Changing an antibody Fv against a Planctomycetota HPt domain, one round at a time

The target is an HPt domain-containing protein from Planctomycetota, possibly one domain of a longer chain: MEFNINPNHQQQPTNRLVSTYSGDPEIHDLVVEFVREMPHRVRLANEAFMRGDRLRLQFWAHQMHGGAGGYGFLEISKKAAILEKTISTNQPLENIFQALLVVTNLCERASAN
The starting binder is an antibody Fv, with a heavy chain (HC) and a light chain (LC): VH: QVQLVQSGAEVKKPGSSVKVSCKASGGLSSIPLLSWVRQAPGQGLEWMGWIIVTVGKANYAQKFQGRVIITADESSNTAYMELNSLKSEDTAVYYCAKIEVLVLDSDDDSALIVLEIWGQGTMVTVSS VL: DIVLTQTPLSLPVSLGDQASISCRSSQSLENSDGYSYLHWYLQKPGQSPKLLIYKASDRASGVPDRFSGSGSGTDFTLKISRVEAEDLGVYFCSQSKNVFKLTFGAGTKLELK

Modelled complex:
Amino acid sequence: MEFNINPNHQQQPTNRLVSTYSGDPEIHDLVVEFVREMPHRVRLANEAFMRGDRLRLQFWAHQMHGGAGGYGFLEISKKAAILEKTISTNQPLENIFQALLVVTNLCERASAN
Amino acid sequence: QVQLVQSGAEVKKPGSSVKVSCKASGGLSSIPLLSWVRQAPGQGLEWMGWIIVTVGKANYAQKFQGRVIITADESSNTAYMELNSLKSEDTAVYYCAKIEVLVLDSDDDSALIVLEIWGQGTMVTVSS
Amino acid sequence: DIVLTQTPLSLPVSLGDQASISCRSSQSLENSDGYSYLHWYLQKPGQSPKLLIYKASDRASGVPDRFSGSGSGTDFTLKISRVEAEDLGVYFCSQSKNVFKLTFGAGTKLELK
Repeated sequence: MEFNINPNHQQQPTNRLVSTYSGDPEIHDLVVEFVREMPHRVRLANEAFMRGDRLRLQFWAHQMHGGAGGYGFLEISKKAAILEKTISTNQPLENIFQALLVVTNLCERASAN
Repeated sequence: QVQLVQSGAEVKKPGSSVKVSCKASGGLSSIPLLSWVRQAPGQGLEWMGWIIVTVGKANYAQKFQGRVIITADESSNTAYMELNSLKSEDTAVYYCAKIEVLVLDSDDDSALIVLEIWGQGTMVTVSS
Repeated sequence: DIVLTQTPLSLPVSLGDQASISCRSSQSLENSDGYSYLHWYLQKPGQSPKLLIYKASDRASGVPDRFSGSGSGTDFTLKISRVEAEDLGVYFCSQSKNVFKLTFGAGTKLELK
């Protein structure tokens, strides 16, 4: 039997990325909406990448950097900025996709609570 | 856990096509990236391509470009690999495999991919 | 293409022996993060391949500590400290440095003398 100070907690903390505003009643509903939109945002990024639409993917990364930061997802914001820079400095397609995989993995783990 | 169950063995004539299915027991939507790999008898592994499941867009190894079509049908939780214009050298076991994306720790800016969960394989024999 | 060359192609052993398998890459597998994107798979007779080692040296879940991976850049080694019957099969190295063109070594068959 494992000793645990929170015995009702069944999930690993490392699987969720919780907004720094999760406890803020003034912004919580906006965080919920931002998280609800995340699967669609991920789809758009992947589509831009597979289409070779470099400018659309760069714009997506720019918007995610600002938006995620504003809703308390600082790690997503940081990695989106790195993706944007990887595209703007014309790095190899492999590097762009690896940076995209980081951002989209974090986006899929985002949680308002 | 996700399990990948593939369609049964096939015997094909040269010049024909084969379509191998790969059903995800935990649901295909839980698999962002799926890969196809083949293995000729007594030979090594040869990567054929991967698909971004939710987008339905595939990336193919150059050797198979123009002959292979990889698709996904989320409503049936099944991915497919179709190989056209079959030749005797296409005789192989064909595997689907779930790509696991491993985001390295927060100090690093990269992810790596590995083939974590494999289907049981589908033998395709091409003979006259 | 990144070519992976494994040696030996066949490795006869007695149970309890130490085994050592080499994988050499035609190009550096080191990414900008300083890690080498080299992985090892084991295919037991009649089975699908199974992930054994990733990122050159990290054991996959459930892999015993008698397996160890080492190396960086272009030269990699998989060692088994004491071969057991369940370790028999074909070992493949694989690279994901180029995510658009995954490649495998030809395999090393670990078999009884």

Residues are numbered sequentially along each chain. Every structure here is a computed model, and every verdict on binding is a prediction drawn from such models, not a measurement.

The site is mostly helical. Target residues Phe49, Met50, Leu93, Phe97, Leu101 and Val102 offer greasy surface, while Arg43, Lys78, Lys79, Glu94 and Glu108 add charge around it. A loop near the start of the target, from Phe3 to Gln10, lies at the edge. In the starting model, HC Trp50 and Ile52 cover Met50, the long third heavy loop runs along Leu101, Val102 and Asn105, and LC Val99 and Phe100 sit against Phe97. Each round below changes the best design so far, called the baseline.

Round 1 pairs HC L33R with LC N98M. Leu33, in the first heavy loop, only grazes the target's Leu101, and LC Asn98 only grazes Glu94. The L33R and N98M change is predicted to be neutral for binding, so the baseline stays. Arg33 now lies along Leu101, hydrogen-bonds Thr104 and pairs with the oppositely charged Glu108, while Met98 does no more than Asn98 did. The binder also shifts in the model, which may be why the new contacts bring no net gain.

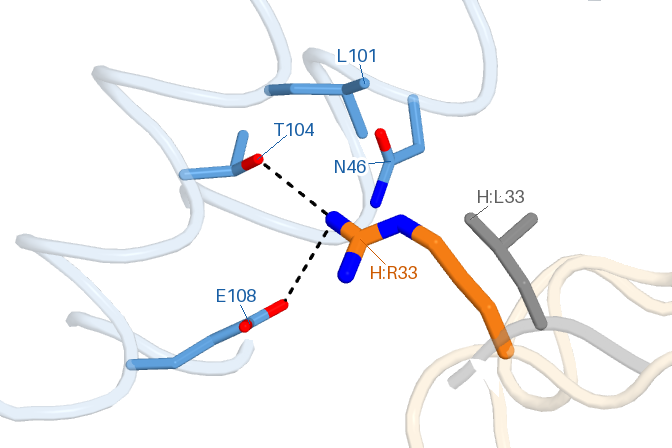
Close-up of HC L33R with target residues Asn46, Leu101, Thr104 and Glu108; old side chain gray, new one orange, target blue. Throughout, dashed lines are the polar contacts of just the one model drawn; a bond that most other predictions lack is treated as absent in the text.

Round 2 makes one change, HC V103I. Val103, in the third heavy loop, rests on the target's Val102 and Asn105. Carrying V103I, the binder is predicted to bind better than the baseline, and it becomes the new one. Ile103 keeps both contacts and adds Leu106, a plausible benefit of one extra carbon on a greasy side chain. Three light-chain residues, Leu42, Leu52 and Phe67, also now touch Phe3.

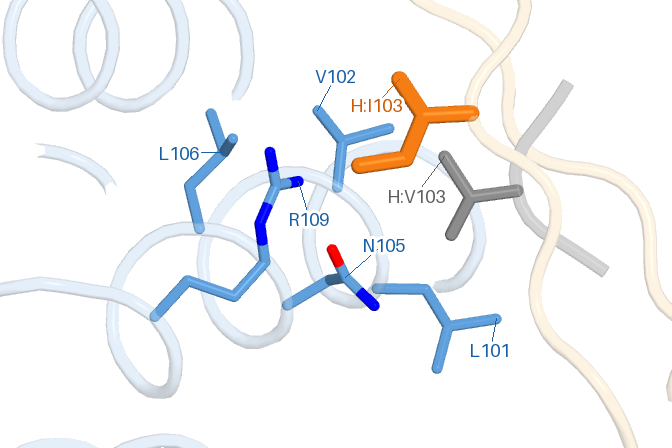
Close-up of HC V103I with target residues Leu101, Val102, Asn105, Leu106 and Arg109.

Round 3 changes the third light loop twice, with LC S96G and LC F100Y. Ser96 has no steady contact with the target, whereas Phe100 is buried against Phe49, Leu93, Glu94 and Phe97. Binding is evaluated for the pair, which is predicted to hurt it badly, and the baseline stays. The model gives no reliable placement for either new residue. Tyrosine's added hydroxyl may fit poorly among those greasy neighbors, but glycine arrived with it, so the blame can't be assigned.

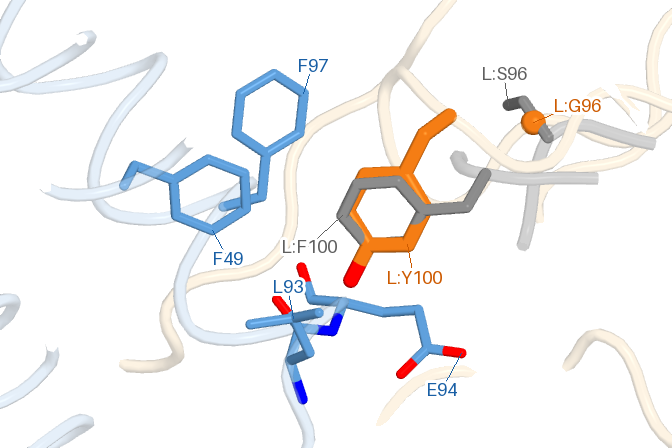
Close-up of LC F100Y and LC S96G, laid onto the earlier design's pose, with target residues Phe49, Leu93, Glu94 and Phe97.

Round 4 combines HC A58M with HC I103T. Ala58, in the second heavy loop, just reaches Met50; Ile103 covers Val102, Asn105 and Leu106. The variant behaves as a compromised binder in the prediction, and the baseline stays. Met58 gains nothing over alanine, while Thr103 keeps only Asn105. Swapping a greasy side chain for a smaller, more polar one probably costs contact here, though the two changes were not separated.

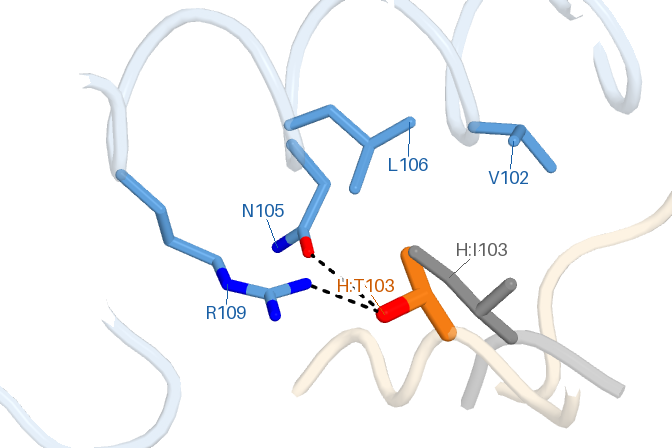
Close-up of HC I103T with target residues Val102, Asn105, Leu106 and Arg109.

Round 5 is LC V99P. Val99, in the third light loop, sits against Phe97. The V99P change is predicted to help binding, and it joins the baseline. Pro99 keeps Phe97 and also reaches Glu94. That wider contact is a likely contributor, perhaps along with proline's stiffness.

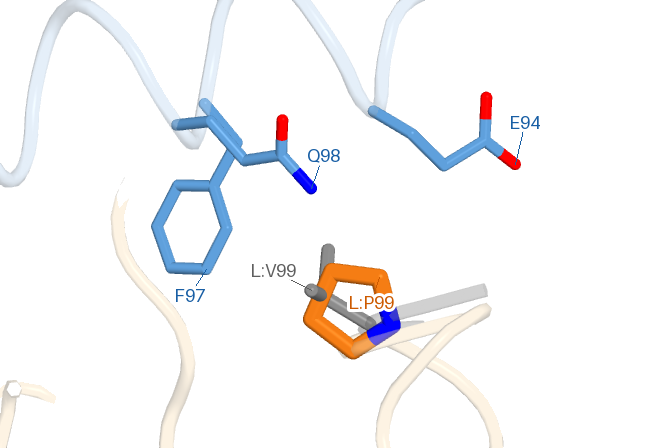
Close-up of LC V99P with target residues Glu94, Phe97 and Gln98.

Round 6 joins HC I103W to HC D109Q. Ile103 has the three contacts gained in round 2, and Asp109, further along the same loop, lies against Ile82. Carrying both, the binder is predicted to bind far worse than the baseline, which stays. Trp103 holds Val102 and hydrogen-bonds Asn105 but loses Leu106; Gln109 keeps Ile82 and adds a hydrogen bond to Thr86. Tryptophan may simply be too big for its spot, but the contacts alone don't account for so large a drop.

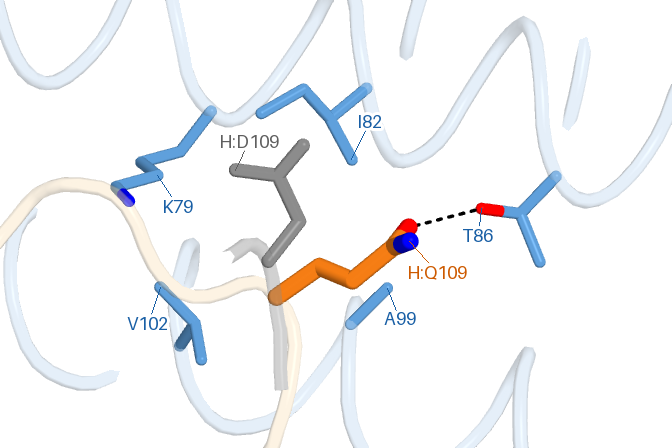
Close-up of HC D109Q with target residues Lys79, Ile82, Thr86, Ala99 and Val102.

Round 7 puts HC T54P and HC A58S into the second heavy loop. Thr54 lightly meets Arg43, and Ala58 lightly meets Met50. Binding is evaluated for the pair, which is predicted to hurt it severely, and the baseline stays. Neither new residue can be placed with any certainty, so there are no contacts to explain the loss. Proline restricts the backbone and may disturb the loop, but the round can't separate it from the serine.

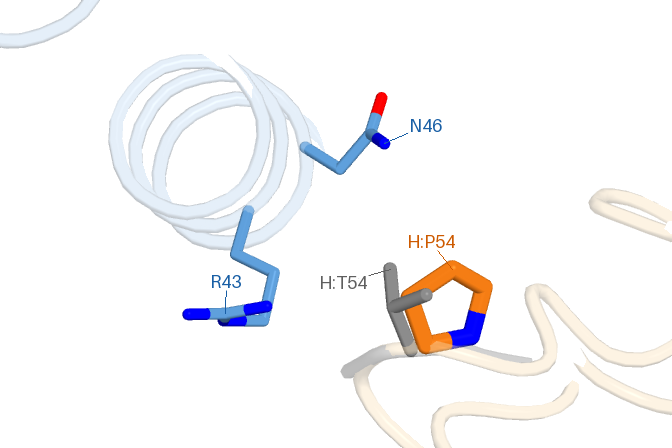
Close-up of HC T54P with target residues Arg43 and Asn46.

Round 8 is HC I52G. Ile52 covers Asn46 and Met50 from the second heavy loop. The variant behaves as a badly compromised binder in the prediction, and the baseline stays. Gly52 has no dependable position in the model. The simplest inference is that removing the whole side chain gives up its greasy contact.

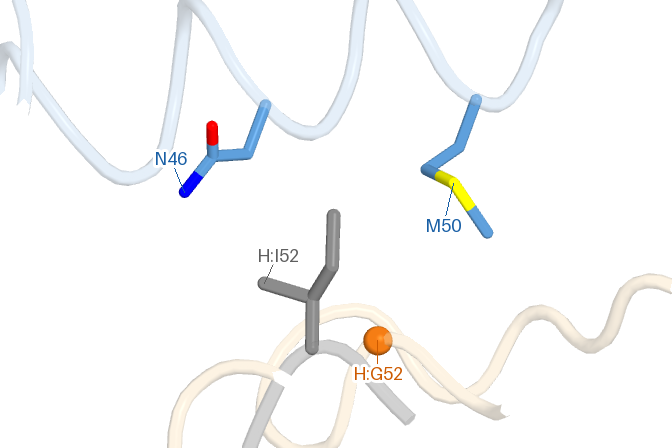
Close-up of HC I52G with target residues Asn46 and Met50.

Round 9 moves to the light chain with LC Y37R and LC S61G. Tyr37 slightly touches Gln98, and Ser61 skims Asn4, Ile5 and Asn6 on the target's loop. The Y37R and S61G change is predicted to be neutral for binding, so neither is carried forward. Yet contacts appear: Arg37 hydrogen-bonds Gln98, the backbone of Gly61 bonds with that of Ile5 and Asn6, and LC Lys50 pairs with Glu2. Perhaps these polar contacts at the edge only repay the cost of stripping water from them.

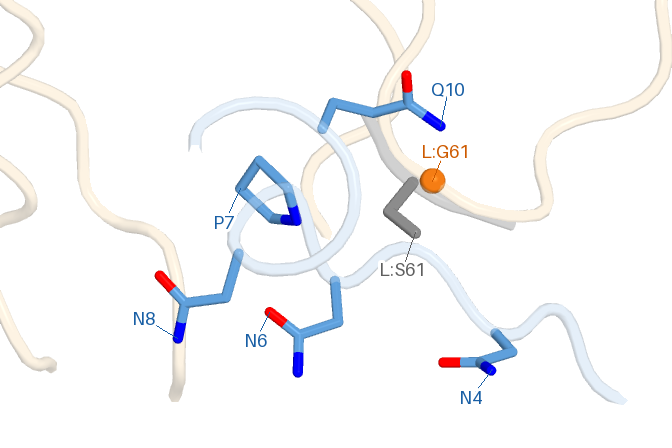
Close-up of LC S61G with target residues Asn4, Asn6, Pro7, Asn8 and Gln10.

Round 10 brings HC I31N and HC T54S. Ile31, in the first heavy loop, has no steady partner, and Thr54 still only brushes Arg43. Carrying both, the binder is predicted to bind better than the baseline and replaces it. The side chain of Asn31 bonds to the backbone of Pro39 and to Glu108, and also touches Val42. The backbone of Ser54 bonds to Arg43. Nearby, HC Ser30 reaches Pro39 and Glu108, and HC Glu74 pairs with Arg43. A polar residue probably suits this mixed patch better than isoleucine, though the two changes share the credit.

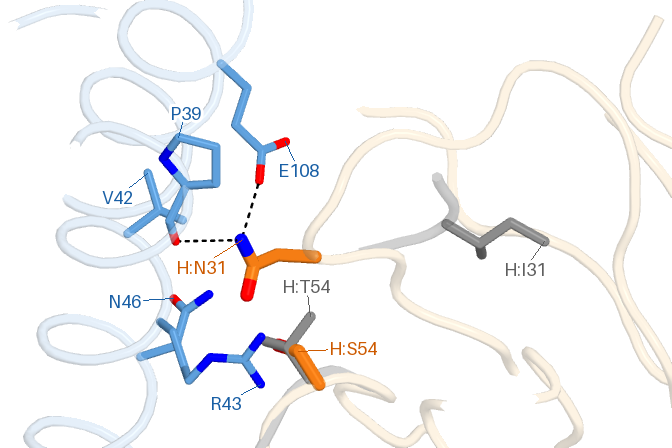
Close-up of HC I31N and HC T54S, with the old binder laid onto the new pose, and target residues Pro39, Val42, Arg43, Asn46 and Glu108.

Round 11 repeats HC I52G on this newer baseline, where Ile52 still covers Asn46 and Met50. Binding is evaluated for I52G, which is again predicted to hurt it greatly, and the baseline stays. This time the glycine can be placed, and it scarcely meets Met50. HC Val55 now touches Met50 and HC Glu116 touches Pro7, but Asn31 loses its bond to Pro39. Those gains evidently don't replace the lost isoleucine.

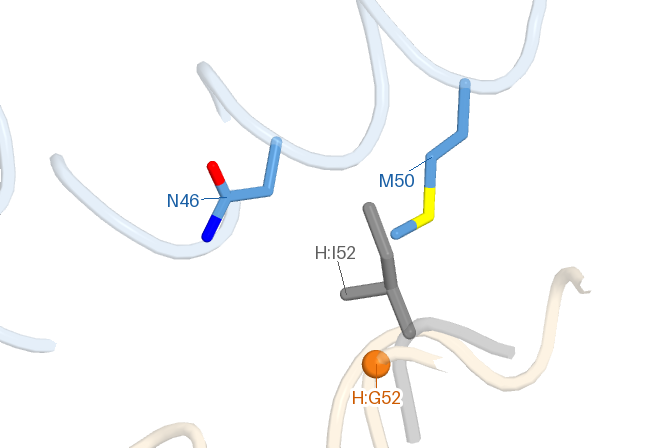
Close-up of HC I52G with target residues Asn46 and Met50.

Round 12 returns to HC L33R, now alone. In this baseline Leu33 grazes Phe97. The variant behaves as a compromised binder in the prediction, and the baseline stays. Arg33 hydrogen-bonds Asn46, and HC Leu102 and Glu116 touch His9 and Pro7. In exchange, hydrogen bonds disappear from HC Ser30 to Glu108, from HC Ser54 to Arg43 and from LC Asn31 to Gln98. The bulky, charged arginine may be disturbing an arrangement that already works.

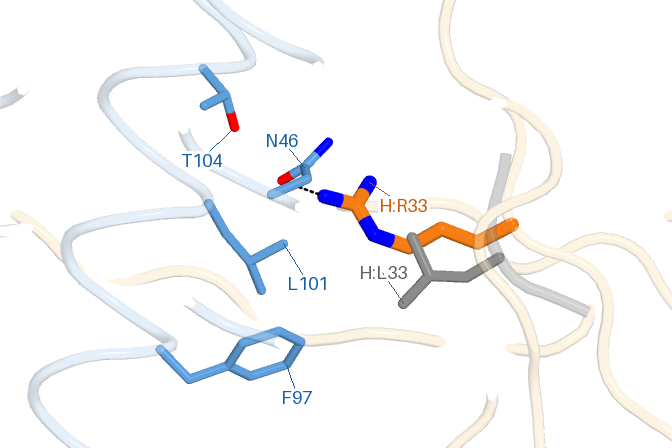
Close-up of HC L33R with target residues Asn46, Phe97, Leu101 and Thr104.

Round 13 pairs HC D108S with LC F100L. Asp108, in the third heavy loop, is just within reach of Lys79, and Phe100 fills the pocket described in round 3. The D108S and F100L change is predicted to help binding, and both are kept. Leu100 touches the same four residues as phenylalanine did. The backbones of Ser108 and HC Ser106 bond to Lys79, HC Ser110 bonds to Gln98, and HC Val101 reaches Asn105. The better-connected heavy loop is a reasonable explanation, but neither change was tested alone.

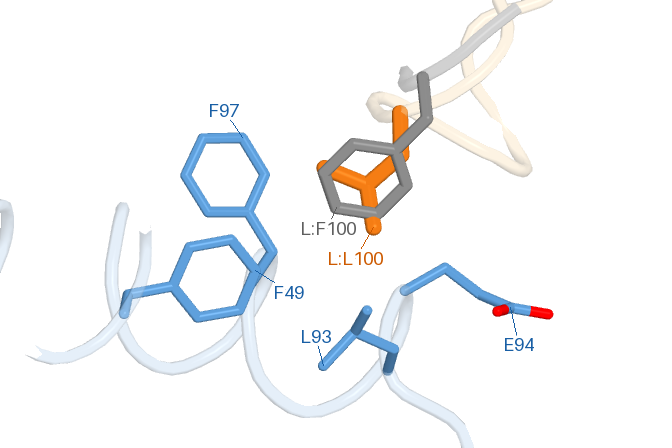
Close-up of LC F100L with target residues Phe49, Leu93, Glu94 and Phe97.

Round 14 enlarges two neighbors with HC A58Y and HC N59F. Ala58 and Asn59 both make only light contact with Met50. Carrying both, the binder is predicted to bind far worse than the baseline, which stays. Phe59 does lie on Phe49 and Met50, but Tyr58 adds little. HC Ser30 and Asn31 lose their hold on Pro39, and LC Asn98 leaves Glu94. Two large aromatic rings may be crowding the interface.

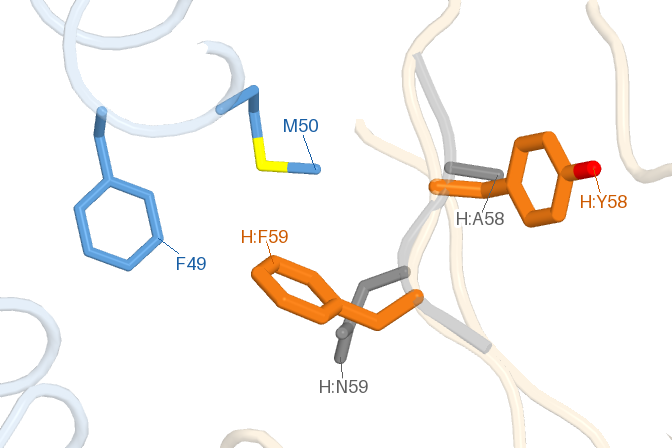
Close-up of HC N59F and HC A58Y with target residues Phe49 and Met50.

The best design is therefore the one from round 13, carrying HC I31N, T54S, V103I and D108S with LC V99P and F100L. It is predicted to bind far better than the start: VH: QVQLVQSGAEVKKPGSSVKVSCKASGGLSSNPLLSWVRQAPGQGLEWMGWIIVSVGKANYAQKFQGRVIITADESSNTAYMELNSLKSEDTAVYYCAKIEVLILDSDSDSALIVLEIWGQGTMVTVSS VL: DIVLTQTPLSLPVSLGDQASISCRSSQSLENSDGYSYLHWYLQKPGQSPKLLIYKASDRASGVPDRFSGSGSGTDFTLKISRVEAEDLGVYFCSQSKNPLKLTFGAGTKLELK

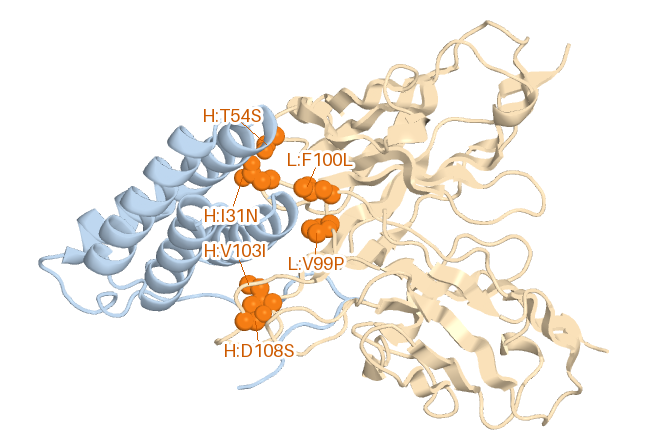
The whole final complex, target pale blue and binder pale orange, with the side chains that differ from the start as orange spheres.

What does this target want from a binder? The predictions favor a greasy core. HC 52 should keep a side chain like isoleucine, since glycine fails there twice. HC 103 favors isoleucine over valine; threonine and tryptophan both sit in losing designs, each with a partner change. LC 99 favors proline, and LC 100 accepts phenylalanine or leucine, with tyrosine doubtful.

Around that core, the predictions favor small polar residues: asparagine at HC 31 with serine at HC 54, near Pro39, Arg43 and Glu108, and serine at HC 108, where the backbone meets Lys79. These gains came in pairs, so the individual shares are unknown. Avoid arginine at HC 33, which is neutral at best, and leave HC 58 as alanine, since methionine, serine and tyrosine all appear in losing pairs. Above all, a new contact is not enough if it disturbs those already in place.